Biochemist: How does a small helical protein hold on to a surface that offers exposed hydrophobic side chains in one place, and positive charges and bare glycine backbone in another? That is the problem at this site on the catalytic domain of a dual specificity phosphatase from Pelagimonas varians.

The target sequence is: MGGKCVTVTPSAPKNSDPIVIHALPVGGGILALSTLPGAGGNYAGDIEHLSSWTPAIVITLATDAELSAAHAETLGADMQDKGARWVHFDIPANAIPERAGGETWEQVSERARRALKGGGRVVVLCGDQGARSAMVALRLMIETGAAPGDTKDRLANAQEAGIGNENQINWAKGAEQNMPLFMRHTQ

The starting minibinder, 68 residues long, is: GPETVDELLARMERVIERLEEEQQGYFRRMHSLLVRYAAKIPPDDEELQEEVRGYIRQKIEEAEEFLQ

The predicted pose of the binder on its target:
């Protein structure tokens, strides 16, 4: 489980298990991090499980290749049929966010942050147990300006040893550069 | 003249009270943080005083969007 905020049972790729989702309070709402539906062999059940959370937005970080390998090519349509807004913001393994589908991270993040601030739920899906989900979660925690103690504790618990590469960590922490002057001055 | 920091914080609290309970969490935590930060700003530092007033106004506007 090295350094990731996503909790996945490492011994159990089984078709009978529900999808394992790691949920944490972020910005007044809930941010849920999960692997792609169908990994345990029950894609339809995983879609039902995810949809039962009534997420405001589902964001997949998985590449098209990862979606194809997981037989999840219809994921966007399936989540939209359940009433969720769907965003495909793919990030290659070991990379940081760049434009995806014509959008910047800031554009996607604004929608996610608004949902979280209103007490809503945001789901982030990724093709691994990985650094990309942790990187995005760290960035959103910083961008929402939640209480520092709560945010640091939750992030530390999600970051076991070895969160992402240096570029990914630096990108996520880079959200701190947008802090208002009075917050930096009074630290 | 413009609202003081204390007046803005009081108005922010009144807007928060109008939100549904599930929508209050973020704004109540931000309110608590802003009370603490504002108490640390020198009264004669007008640049910081205006920045904090602007930030509180932004949070009020964000909260008001959920009242629609």
């Amino acid at each position: 489980m090295g350094g990731k905020c996503v909790t996945v049972t490492p011994s159990a790729p089984k078709n009978s298990d529900p999808i394992v989702i790691h949920a944490l309070p972020v910005g007044g709402g809930i941010l849920a991090l999960s692997t792609l539906p169908g990994a345990g062999g029950n894609y339809a059940g995983d879609i039902e499980h995810l949809s039962s959370w009534t997420p405001a937005i589902v964001i997949t970080l998985a590449t098209d290749a990862e979606l194809s390998a997981a037989h999840a090519e219809t994921l966007g349509a399936d989540m939209q049929d359940k009433g969720a807004r769907w965003v495909h913001f793919d990030i290659p393994a070991n990379a940081i966010p760049e434009r995806a589908g014509g959008e910047t991270w800031e554009q996607v993040s604004e929608r996610a942050r608004r949902a979280l601030k209103g007490g809503g739920r945001v789901v982030v899906l990724c093709g691994d147990q990985g650094a990309r989900s942790a990187m995005v979660a760290l960035r959103l925690m910083i961008e929402t300006g939640a209480a520092p103690g709560d945010t640091k504790d939750r992030l530390a618990n999600a970051q076991e040893a070895g969160i992402g590469n240096e570029n990914q960590i630096n990108w996520a922490k880079g959200a701190e550069q947008n802090m208002p002057l009075f917050m930096r001055h009074t630290q | 003249g413009p609202e003081t920091v204390d007046e803005l914080l009081a108005r922010m609290e009144r807007v928060i009270e109008r939100l549904e309970e599930e929508q209050q969490g973020y704004f109540r935590r931000m309110h608590s943080l802003l009370v603490r930060y504002a108490a640390k700003i020198p009264p004669d530092d007008e640049e910081l005083q205006e920045e904090v007033r602007g930030y509180i106004r932004q949070k009020i506007e964000e909260a008001e969007e959920f009242l629609q």

Structural biologist: The structures are computed, and so is the direction of every change in binding, with no measurement to confirm either. At the start, binder helices 2 and 3 surround target Phe182, which lies beside Pro180, Leu181 and Met183. Elsewhere, binder Tyr26, Glu62 and Phe66 meet target Lys117, and binder Glu65 pairs with target Arg114.

Biochemist: The first trial changes binder Leu33 to Phe and Tyr37 to Trp, both in helix 2. What happens?

Structural biologist: Predicted affinity decreases. Leu33 only grazes target Gly145, whereas Phe reaches Pro148 and Met183. Trp37 keeps target Phe182 but trades Met183 for Thr186. Meanwhile, binder Ile41 loses Phe182, and Glu51 loses its hydrogen bond to that residue's backbone. The added bulk may disturb the fit there, so both substitutions are dropped.

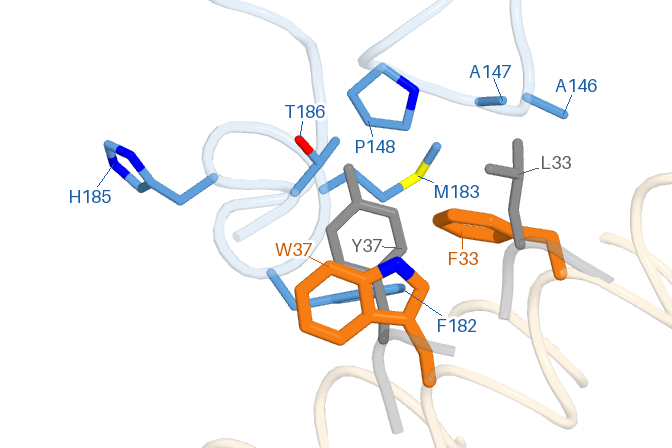
Tyr37 to Trp and Leu33 to Phe near target Pro148, Phe182, Met183 and Thr186, with old side chains gray, new ones orange and target residues blue. Throughout, dashed lines are the polar contacts of just the one model drawn; the text counts only contacts that most of the models share.

Biochemist: What about Phe27 to Arg with Lys40 to Ala, in the same helix?

Structural biologist: The pair is predicted to be severely damaging, and no reliable bound arrangement emerges. Binder Phe27 and Lys40 only brush target Lys117 and Thr186, respectively, so lost contacts explain little. Arg might be repelled by Lys117, or Phe27 might support the binder's fold.

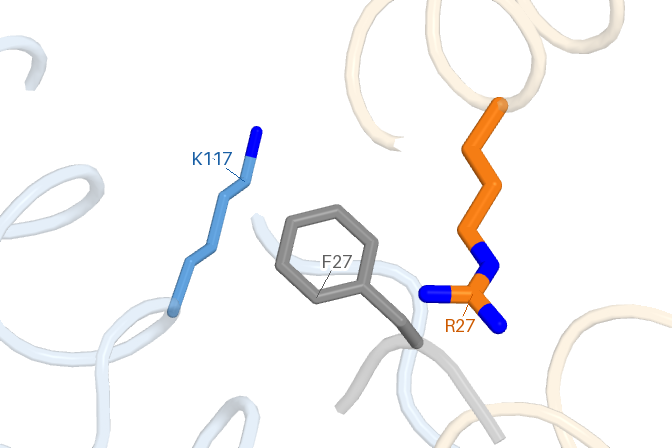
Phe27 to Arg near target Lys117, with the variant laid onto the earlier pose.

Biochemist: In helix 3, how do Lys59 to Arg and Glu62 to Ile fare?

Structural biologist: They are predicted to impair binding greatly, leaving the binder's placement uncertain. Glu62 normally forms a salt bridge with target Lys117, close to the binder's own Lys59. Ile removes the negative charge while Arg retains the positive one, which could leave repulsion uncompensated.

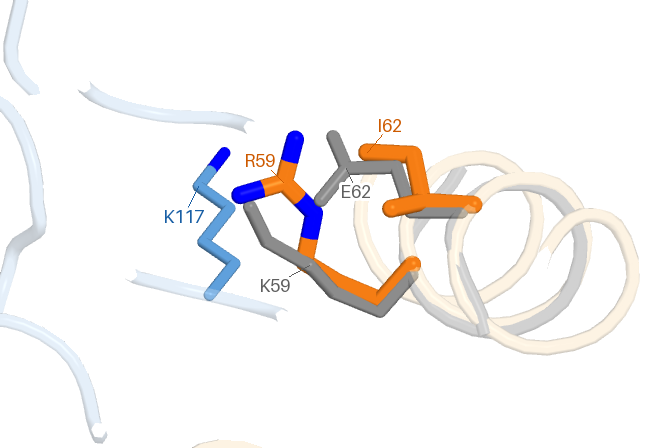
Glu62 to Ile and Lys59 to Arg beside target Lys117, with the variant overlaid on the earlier pose.

Biochemist: And Glu62 to Phe alone?

Structural biologist: Predicted affinity decreases sharply, again without a dependable model of the complex. Here a single position is responsible. An aromatic ring apparently cannot stand in for the carboxylate that pairs with target Lys117, and the starting design remains ahead.

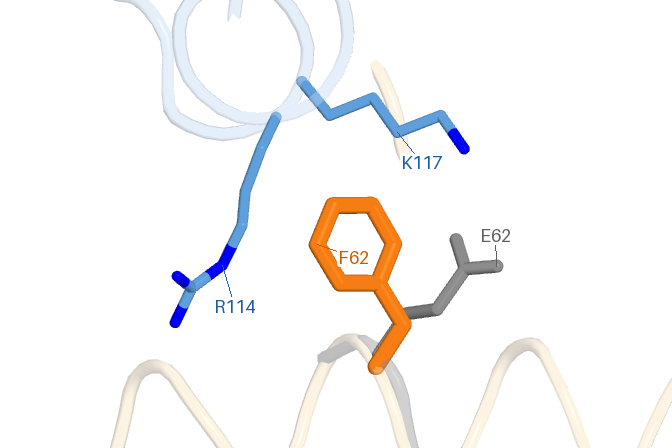
Glu62 to Phe near target Arg114 and Lys117, with the variant placed on the earlier pose.

Biochemist: What does Val52 to Leu do, also in helix 3?

Structural biologist: It is predicted to be advantageous. Both side chains rest against target Phe182, but Leu is longer and favors helices more, so it may fill the space better or steady the helix. Although binder Tyr26 loses contact with target Thr144, this becomes the best design so far.

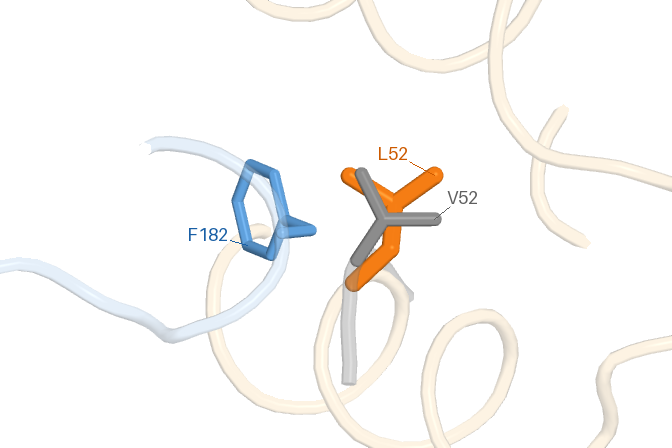
Val52 to Leu beside target Phe182.

Biochemist: With Leu52 in place, what follows from Glu51 to Leu and Lys59 to Gln?

Structural biologist: A large decrease in affinity is predicted, and the binder finds no convincing position. Glu51 lies against target Pro180, Leu181 and Phe182 and hydrogen-bonds to the backbone of the latter two, which a Leu side chain cannot do. Gln59 should ease repulsion from target Lys117, but the two effects cannot be separated.

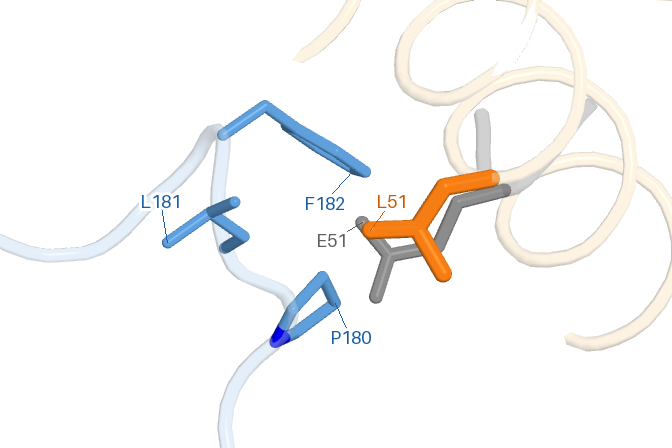
Glu51 to Leu near target Pro180, Leu181 and Phe182.

Biochemist: How about Arg29 to Gln with Ala39 to Glu, in helix 2?

Structural biologist: Together they are predicted to improve binding. Arg29 skims target Gly27 and Gly28, while Gln skims Gly28 and Ala146. Position 39 has no lasting target contact either way, though binder Tyr26 gains one with Ala146. These small shifts hardly explain the result, but a more negative binder may suit the site's basic residues. Both join Leu52 in the best design so far.

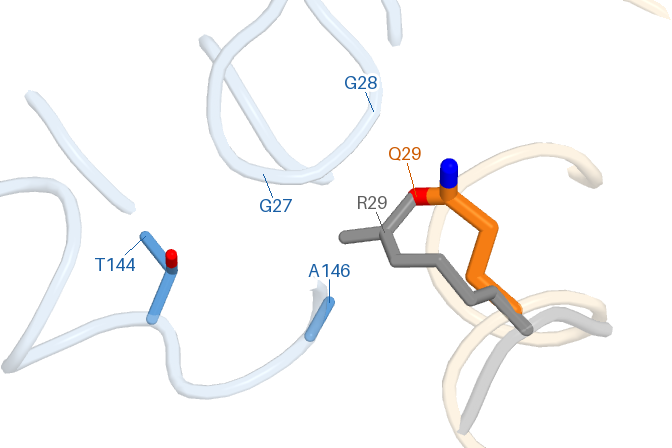
Arg29 to Gln near target Gly27, Gly28, Thr144 and Ala146.

Biochemist: Back in helix 3, what comes of Leu48 to Ile and Glu51 to His?

Structural biologist: They are predicted to be tolerated, with about the same binding. Ile48, like Leu, touches target Leu181 and Phe182. His51 keeps only Leu181 and makes neither backbone hydrogen bond, so those bonds appear dispensable in this combination. Binder Glu47 gains Leu181 as Ile41 loses Phe182. Neither substitution is kept.

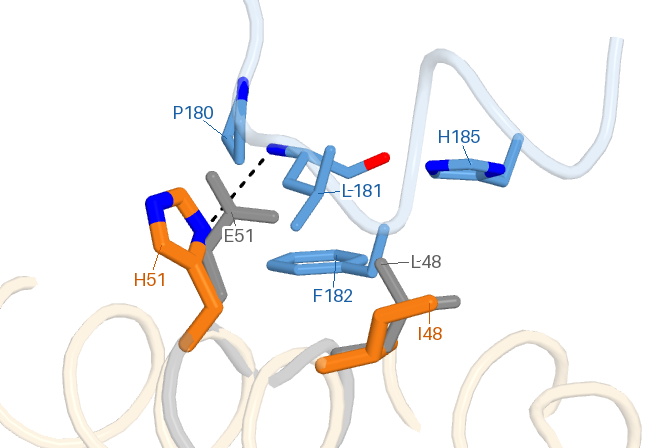
Glu51 to His and Leu48 to Ile beside target Pro180, Leu181, Phe182 and His185.

Biochemist: Suppose Glu62 goes to Asp and Phe66 to Leu, toward the end of that helix.

Structural biologist: That is predicted to be highly damaging. Asp62 preserves the salt bridge to target Lys117, but Leu66 keeps only Gly118, where Phe also covers Lys117. Binder Tyr26 loses Lys117 too, and Gln23 loses Gly118, although Lys40 gains target Thr186. The charge pair alone seems insufficient without the surrounding packing.

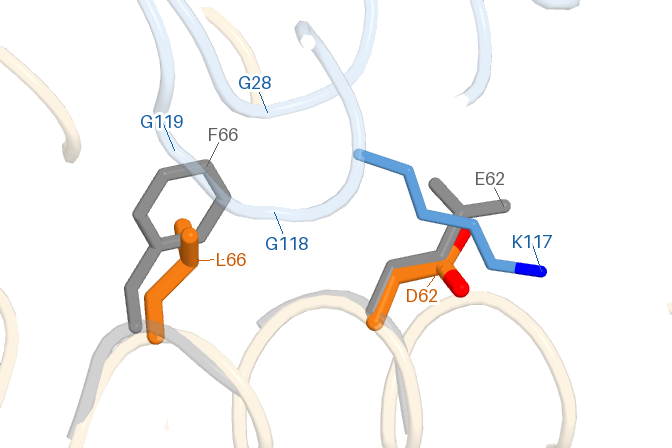
Phe66 to Leu and Glu62 to Asp near target Lys117 and Gly118, with the old binder laid onto the new pose.

Biochemist: What is the result of Leu52 to Ala with Phe66 to Asn?

Structural biologist: Predicted affinity decreases steeply. Ala52 still touches target Phe182, with less hydrophobic surface to offer, while Asn66 has no stable target contact. Binder Gln23 and Tyr26 lose target Gly118 and Ala146, respectively, though Leu33 gains Gly145. Both patches probably suffer from the smaller side chains.

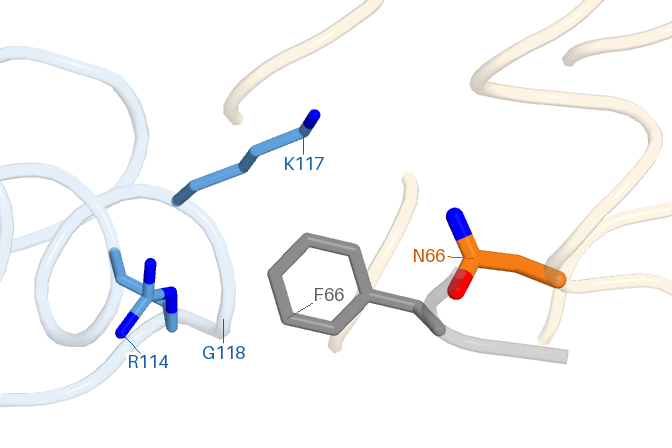
Phe66 to Asn near target Arg114, Lys117 and Gly118.

Biochemist: And Lys40 to Ser together with Glu51 to Lys?

Structural biologist: This trial is predicted to impair binding severely. Ser40 gives up a faint contact with target Thr186, and Lys51 loses both Glu's packing and its hydrogen bonds. Binder Ile41, Leu48 and Phe66 also lose contacts. Target Leu181 and Phe182 begin a helix, where exposed backbone NH groups would be expected to welcome an acid and disfavor Lys, though Ser40 may contribute.

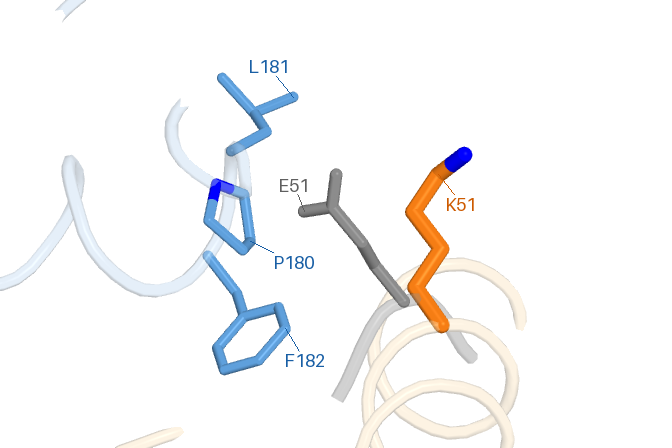
Glu51 to Lys near target Pro180, Leu181 and Phe182.

Biochemist: What happens with Glu22 to Pro in helix 2 and Phe66 to Arg in helix 3?

Structural biologist: Predicted affinity decreases greatly. Arg66 still lies against target Lys117 and Gly118 and adds a hydrogen bond to the Lys117 backbone, while Pro22 loses Glu's light touch on Gly118 and Gly119. The binder shifts, with its Gln23 leaving Gly118 and its Tyr26 trading Lys117 and Ala146 for target Gly28. Proline may distort the helix, and Arg brings positive charge to a basic patch.

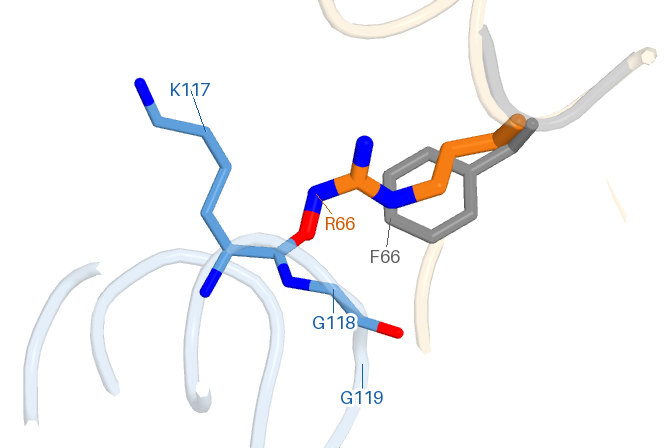
Phe66 to Arg beside target Lys117, Gly118 and Gly119, with the old binder overlaid on the new pose.

Biochemist: How does Tyr37 to Val do by itself?

Structural biologist: It is predicted to be damaging. In the best design so far, Tyr37 spans target Phe182, Met183 and Thr186, and Val no longer reaches Met183. Binder Leu33 picks up that methionine, but Tyr55 loses it. Val seems too short to cover this surface.

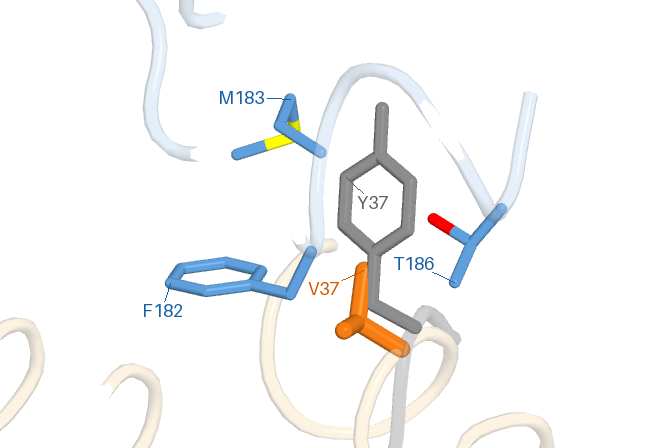
Tyr37 to Val beside target Phe182, Met183 and Thr186.

Biochemist: What about Tyr37 to Trp with Glu51 to Tyr?

Structural biologist: The combination is predicted to impair binding drastically, with no trustworthy placement of the binder. Both positions contact target Phe182, so larger rings could crowd it. Tyr51 also removes the carboxylate facing the target backbone.

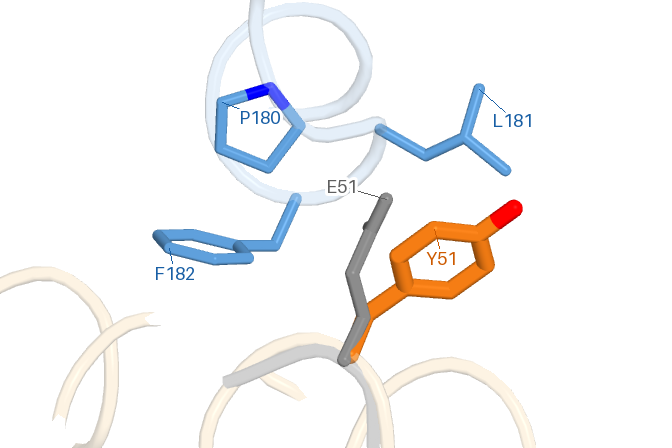
Glu51 to Tyr near target Pro180, Leu181 and Phe182, with the variant laid onto the earlier pose.

Biochemist: And Glu51 to Asp with Glu65 to Asp, both in helix 3?

Structural biologist: Predicted affinity increases. Asp51 loses target Pro180 but keeps the packing and backbone hydrogen bonds at Leu181 and Phe182, and binder Glu47 now touches Leu181. Asp65 gives up the salt bridge to target Arg114, merely grazing it. A shorter, less flexible acid may cap the target helix more efficiently, but neither substitution can be credited alone. Both enter the best design so far.

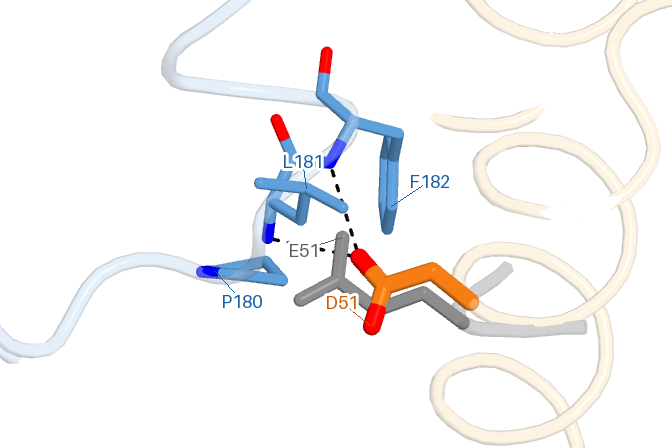
Glu51 to Asp beside target Pro180, Leu181 and Phe182.

Biochemist: On that background, what does Tyr37 to Trp do alone?

Structural biologist: It is predicted to impair binding. Trp touches target Phe182, Met183 and Thr186 just as Tyr does, so the contacts do not explain the loss. Tyr's shape may simply fit better, and it stays.

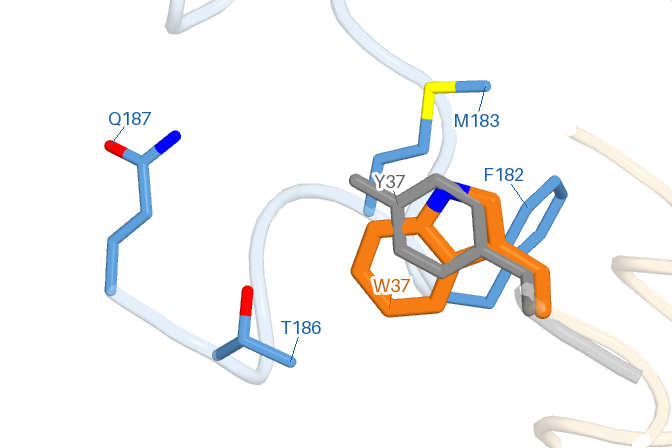
Tyr37 to Trp beside target Phe182, Met183, Thr186 and Gln187.

Biochemist: What of Tyr26 to Phe in helix 2 with Glu47 to Trp in helix 3?

Structural biologist: The pair is predicted to be tolerated, with no clear gain. Phe26 retains target Gly27, Lys117, Thr144 and Ala146, suggesting that the ring matters more than the hydroxyl. Trp47 touches target Leu181, as Glu does. Neither is carried forward.

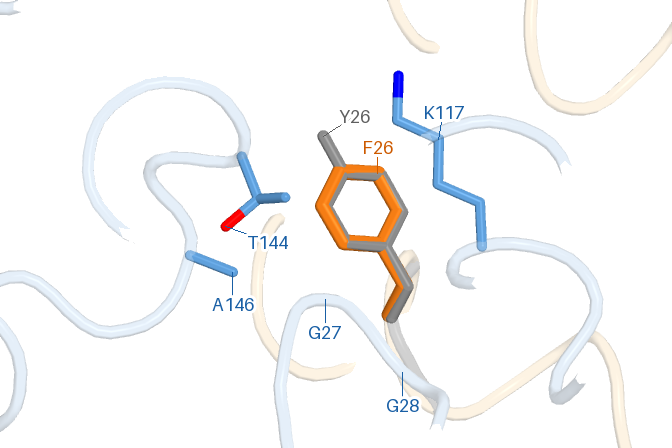
Tyr26 to Phe among target Gly27, Lys117, Thr144 and Ala146.

Biochemist: Which design comes out best overall?

Structural biologist: The one combining Arg29 to Gln, Ala39 to Glu, Glu51 to Asp, Val52 to Leu and Glu65 to Asp. It is predicted to bind far better than the start, with a confidently modelled interface.

Its sequence is: GPETVDELLARMERVIERLEEEQQGYFRQMHSLLVRYAEKIPPDDEELQEDLRGYIRQKIEEAEDFLQ

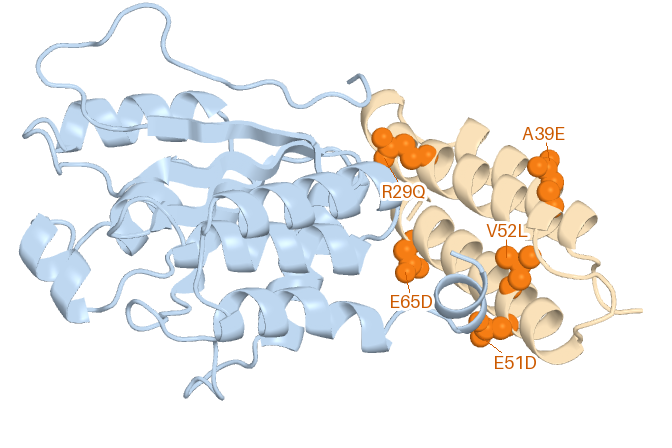
The whole final complex, with the target pale blue, the binder pale orange and side chains that differ from the start as orange spheres.

Biochemist: So what does this target want from a binder?

Structural biologist: The predictions favor a hydrophobic enclosure for target Phe182, built from binder Leu34, Tyr37, Ile41, Leu48, Leu52 and Tyr55. Leu is preferred to Val at 52, and Tyr to either Val or Trp at 37. At 51 they favor an acid facing the backbone of target Leu181 and Phe182, with Asp in the best design, although His is tolerated alongside Ile48.

Around target Lys117 and Gly118, they favor binder Glu62 for the salt bridge, supported by aromatic rings at 26 and 66. The salt bridge to target Arg114 appears expendable.

They argue against hydrophobic replacements for Glu62. With less certainty, because these substitutions come in pairs, they also disfavor Leu, Lys or Tyr at 51, replacing Phe27, Lys40 or Phe66, and putting proline into helix 2.